# A nanobody against the FDX-ACB domain of phenylalanine–tRNA ligase

The surface covered by our nanobody was a patch of beta strands, bordered by helices and loops, where hydrophobic side chains lay among charged ones. It belonged to the FDX-ACB domain of the phenylalanine–tRNA ligase beta subunit from Mycoplasma mycoides subsp. mycoides SC. Every structure and binding effect here was computed rather than measured.

The target: SKFQSSSRDLTIEISNDLTYQKVLFNALSDVKYLKSHKIVDLYLDDNLIKNNTKALTIQFVFNDLEHQLTENEINQEFEKIIKNIKQMKVVIR

The starting nanobody: QVQLQESGGGLVQPGGSLRLSCAASGFTAGLAFEYWVRQAPEKGLEWVSTILVKNGKTYYKDSVKGRFTVSRDNAKNTLYLQMNSLKPEDAAQYYCAKEVFGGSDDYDYGEEYDYRGQGTQVTVSS

Numbering ran sequentially along each chain, without an antibody scheme. At the start, the binder's Leu31, Phe33, Leu52 and Phe101 gathered around target Leu42. Each mutant was built on the best design so far, the working design, and compared with it.

## L52I

In silico, L52I raised affinity for the target and was carried forward. In CDR2, Leu52 had rested against target Leu42 alone, whereas isoleucine also reached Tyr43 and Leu44. Binder Lys54 gained a hydrogen bond to the backbone of target Val40, although some packing was lost elsewhere. Branching nearer the backbone may have suited this stretch.

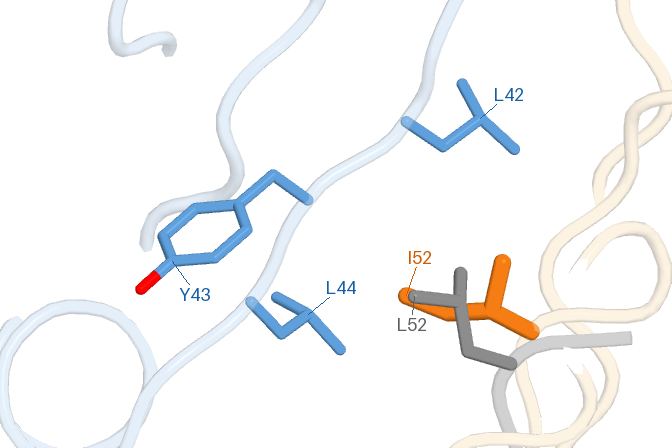
L52I beside target Leu42, Tyr43 and Leu44, with the old side chain gray, the new one orange and the target's residues blue. Only one of the repeated predictions is pictured each time, with dashes for its possible hydrogen bonds; the description keeps to bonds found in a majority of the models.

## F101W

By the model's reckoning, the F101W mutant was a far weaker binder than the working design. Phe101, in CDR3, had nestled against target Ile39, Leu42 and Leu56. With tryptophan, the nanobody could not be placed reliably, so we could only infer that the larger ring did not fit.

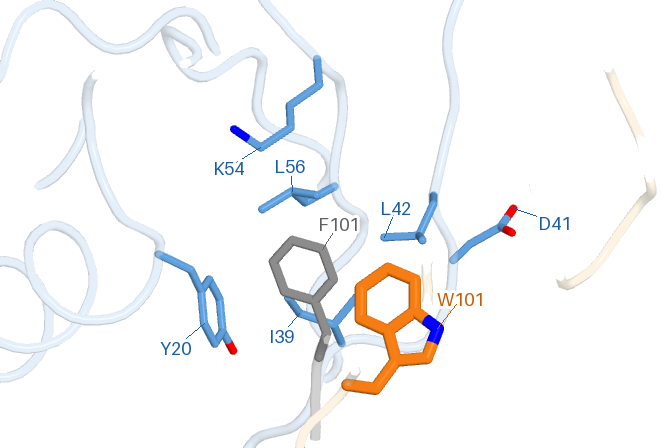
F101W laid onto the earlier pose, among target residues including Ile39, Leu42 and Leu56.

## A29S

In the A29S mutant, predicted recognition of the target was intact, and the working design stayed. Neither side chain at this CDR1 position kept a lasting hold on the target. Binder Leu31 slipped away from target Ile39 and Val40, apparently at little cost.

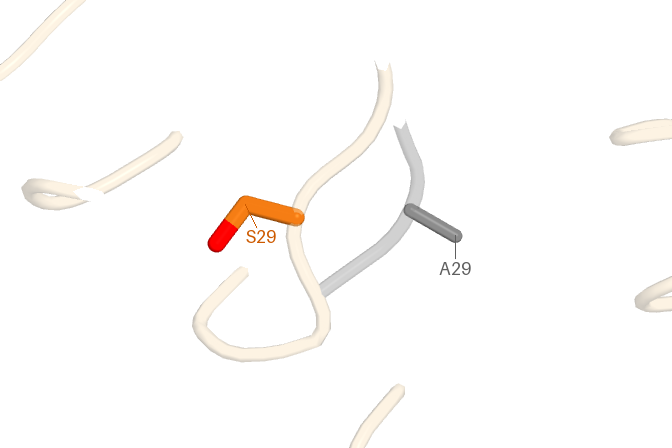
A29S, with no target residue near enough to be drawn.

## Y109I, G110Y and E111A

In silico, these CDR3 edits left affinity about the same and were not kept. Binder Tyr109 and Gly110 had only grazed the target. Now Ile109 met target Gln21 and Tyr110 lay against target Tyr20 and Ile39, while Ala111 gave up the glutamate's hydrogen bond to Gln21. Gains and losses may have cancelled.

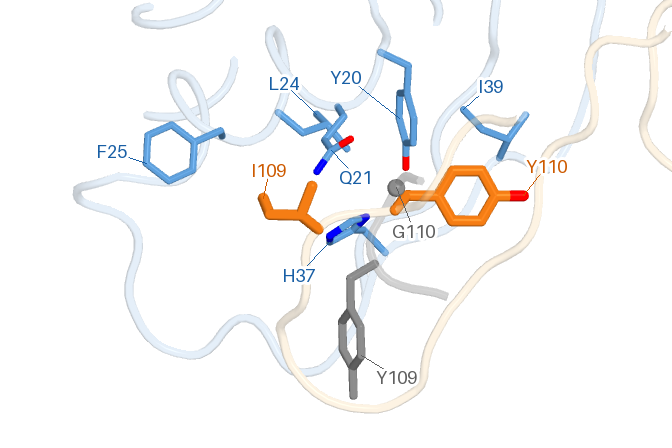
G110Y and Y109I near target Tyr20, Gln21, His37 and Ile39.

## I52W, D108S and Y109F

By the model's reckoning, this mutant bound far more weakly than the working design, and no trustworthy complex emerged. Binder Asp108 and Tyr109 had merely brushed target His37, whereas Ile52 had sat against target Leu42, Tyr43 and Leu44. Crowding by tryptophan was a plausible cause, but that edit was never tested alone.

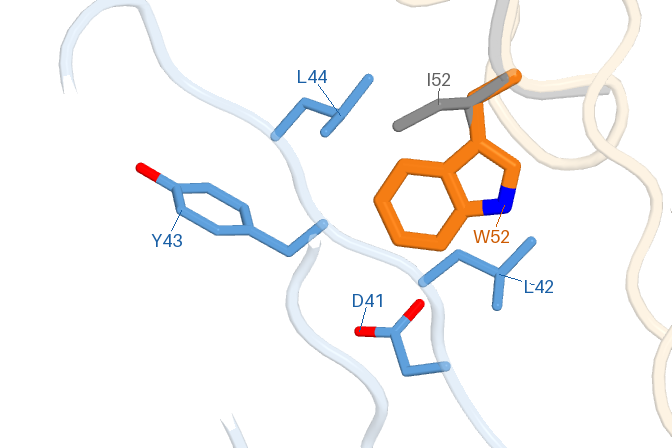
I52W laid onto the earlier pose, beside target Asp41 through Leu44.

## F33V and D108Q

With F33V and D108Q, predicted recognition was far poorer, and the binder's placement was uncertain. Phe33, in CDR1, had spanned target Leu42, Leu44, Lys54 and Leu56, a reach that valine probably could not match. Binder Asp108 had been peripheral, though its replacement could have contributed.

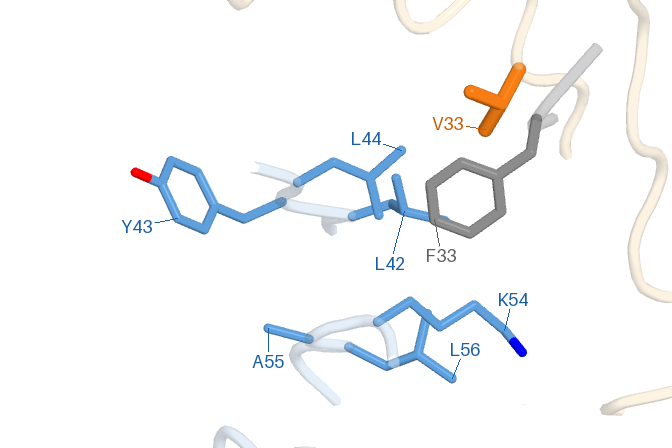
F33V with target residues including Leu42, Leu44, Lys54 and Leu56.

## F33Y and E112D

In silico, F33Y with E112D lowered affinity sharply, leaving no dependable structure. Tyrosine added a hydroxyl where binder Phe33 had faced mostly hydrophobic neighbors. Aspartate shortened binder Glu112, which had touched target Thr19 and Tyr20 and hydrogen-bonded to the latter's backbone. A buried polar group, a lost bond or both could have been responsible.

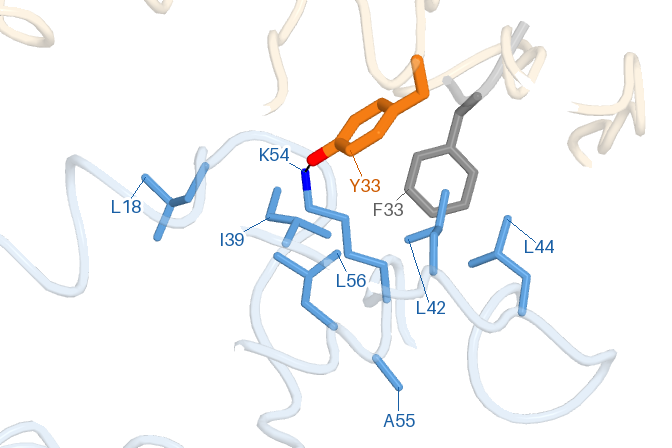
F33Y with target residues including Leu42, Leu44 and Leu56.

## I52L, Y59W and D108G

By the model's reckoning, this mutant was a stronger binder, and it became the working design. In CDR2, Tyr59 had contacted target Leu44 and Ile49 and bonded to the Leu44 backbone. Trp59 traded that hydrogen bond for one to target Asp46 and spread across Leu44, Asp45, Asp46 and Ile49.

The restored Leu52 touched only target Leu42, Gly108 made no stable contact, and binder Lys54 moved its hydrogen bond from the backbone of target Val40 to that of Leu42. The broad indole ring offered an appealing explanation, but the gain belonged to the edits together.

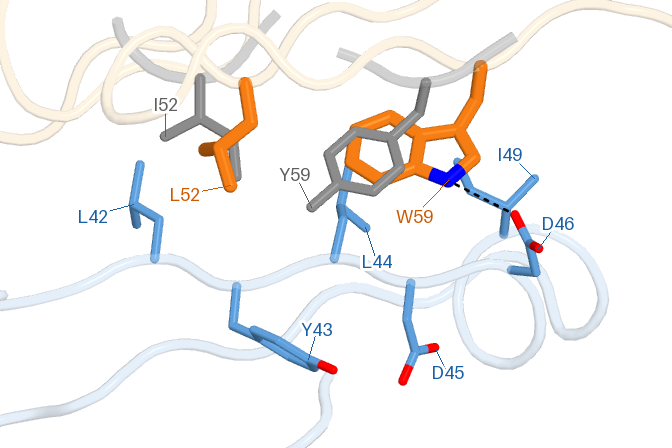
Y59W and I52L along target Leu42 through Asp46 and Ile49.

## F33I

In the F33I mutant, modelled recognition was essentially unchanged, and Phe33 stayed. Isoleucine held on to target Leu42 and Leu44 but lost target Lys54, while nearby packing rearranged. An aromatic ring thus seemed dispensable here, provided enough hydrophobic bulk remained.

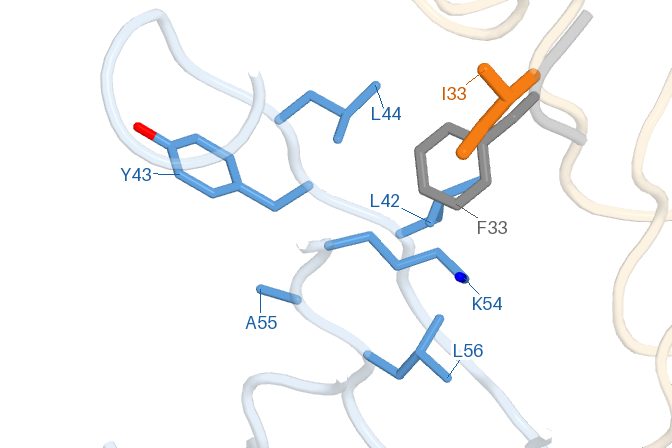
F33I facing target Leu42, Leu44, Lys54 and Leu56.

## L31N, G110Y and E112T

In silico, these edits cut affinity steeply, and the nanobody found no convincing position. Binder Leu31 had lain along target Ile39 through Leu42, where polar asparagine was probably a poor substitute. Threonine may also have been too short to reach the target Tyr20 backbone as Glu112 had. Since G110Y had been tolerated in other company, suspicion fell mainly on its partners.

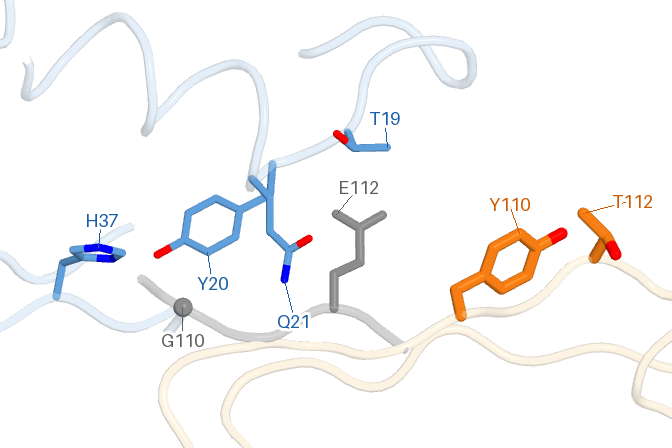
E112T and G110Y laid onto the earlier pose, near target Thr19, Tyr20, Gln21 and His37.

## W59Y and G110I

By the model's reckoning, this mutant was a much weaker binder than the working design. Tyr59 regained its bond to the target Leu44 backbone but made no contact with Asp46, and binder Lys54 lost its bond to target Leu42. Ile110 only skimmed target Gln21. The contacts pointed toward the loss of tryptophan, without excluding a cost from replacing glycine.

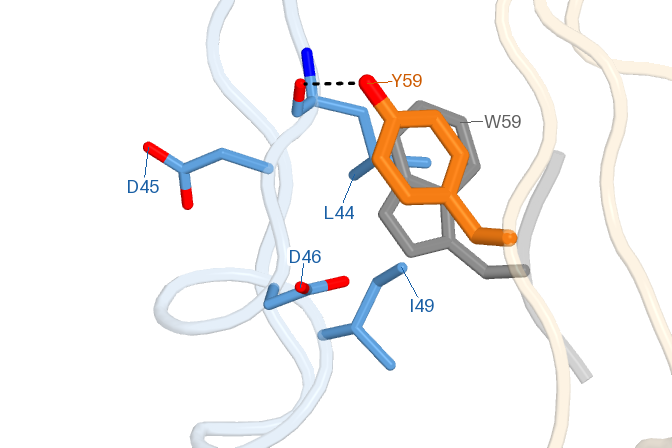
W59Y against target Leu44, Asp45, Asp46 and Ile49.

## F101L

In the F101L mutant, computed recognition was far poorer. Leucine kept target Ile39 and picked up Val40 but let go of Leu42 and Leu56, and the whole nanobody shifted. With both a larger and a smaller hydrophobic residue faring badly, this site appeared to select for phenylalanine's shape.

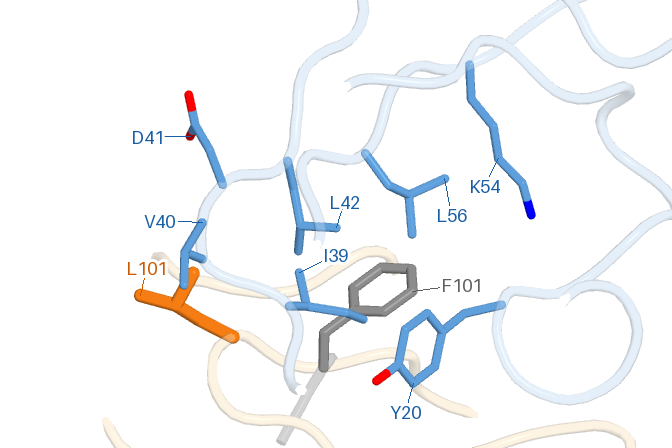
F101L among target residues including Ile39, Val40, Leu42 and Leu56.

## G103D and Y107E

In silico, G103D with Y107E raised affinity, and both joined the working design. In CDR3, Gly103 had offered no steady contact, whereas aspartate formed a salt bridge with target Lys38. Glu107, like the tyrosine before it, hardly reached target Lys35. Binder Gly108 also gained a backbone-to-backbone hydrogen bond with target His37. Negative charge plausibly suited this lysine-bearing strand, though neither edit was isolated.

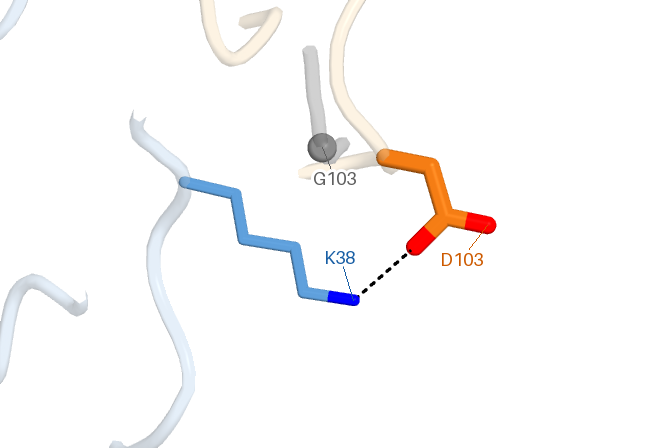
G103D beside target Lys38.

## W59Y and G108D

By the model's reckoning, this mutant bound far more weakly than the working design. Tyr59 again lost target Asp46. Asp108 preserved the backbone bond with target His37, but binder Ser104 and Gly110 lost hydrogen bonds to that residue, and Asp103 lost its salt bridge. Both CDR2 and CDR3 may therefore have paid a price.

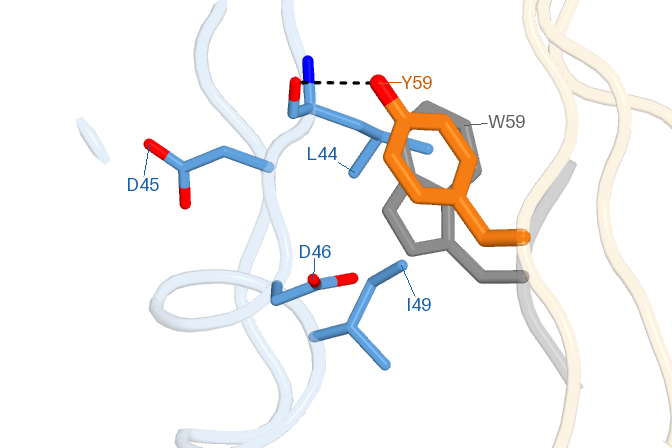
W59Y with target Leu44, Asp45, Asp46 and Ile49.

## G102I, S104T and G110E

With these CDR3 edits, predicted recognition was much poorer. Glu110 retained a backbone bond to target His37 and added packing against Tyr20, Lys38 and Ile39. However, Thr104 lost the serine's bond to the His37 backbone, and Ile102 lost the glycine's faint contact with target Lys38. Replacing small, flexible residues may have strained the loop more than the new packing could repay.

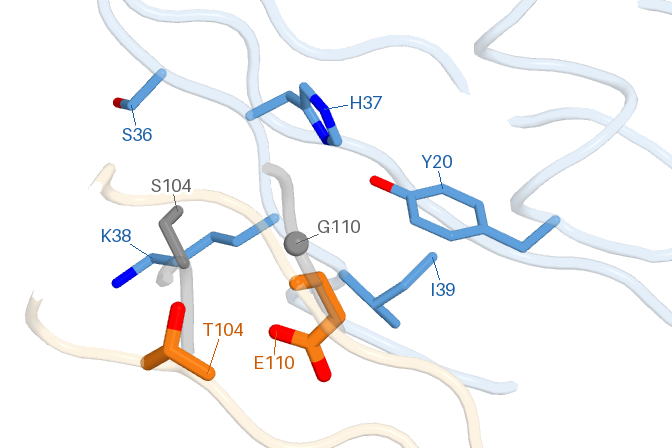
G110E and S104T near target Tyr20, His37, Lys38 and Ile39.

## A32W

In silico, A32W lowered affinity greatly. At this CDR1 position, alanine and tryptophan alike scarcely met target Leu42, so local contacts did not explain the drop. The effect may have been indirect: binder Phe33 lost target Lys54 and Leu56, and Asp103 lost its bridge to target Lys38.

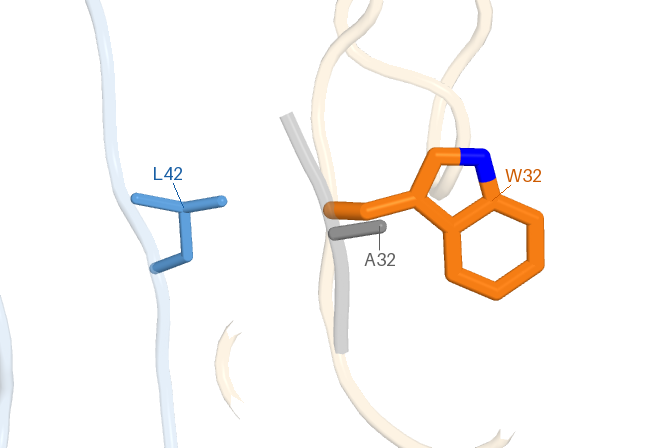
A32W next to target Leu42.

## The design with Y59W, G103D, Y107E and D108G

The best design overall was: QVQLQESGGGLVQPGGSLRLSCAASGFTAGLAFEYWVRQAPEKGLEWVSTILVKNGKTWYKDSVKGRFTVSRDNAKNTLYLQMNSLKPEDAAQYYCAKEVFGDSDDEGYGEEYDYRGQGTQVTVSS

It was predicted to bind far better than the start, and its interface was modelled with confidence.

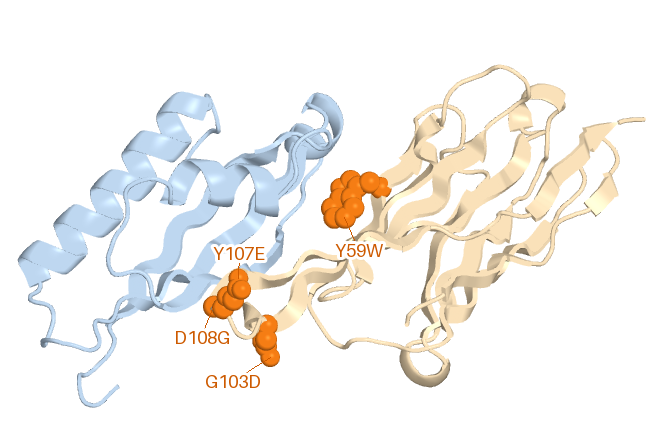
The whole final complex, with the target pale blue, the binder pale orange and side chains that differ from the start as orange spheres.

So what did this target want? The predictions favored a hydrophobic center around target Leu42, supplied by binder Leu31, Phe33, Leu52 and Phe101. Position 101 accepted neither tryptophan nor leucine, while isoleucine served at 33 or 52. Beside this center, they favored designs with Trp59 reaching target Asp46 and Ile49.

Around the rim, the favored design paired binder Lys54 with target Asp41, binder Glu99 with target Lys54, and binder Asp103, introduced alongside Glu107, with target Lys38. Small binder residues, Ser104, Gly108 and Gly110, hydrogen-bonded to target His37, and binder Glu112 reached the target Tyr20 backbone.

The predictions argued against tryptophan at binder position 32. Less certainly, because those edits came in groups, they also disfavored tryptophan at 52, valine or tyrosine at 33, asparagine at 31, shorter side chains at 112, and added bulk at 102 and 104.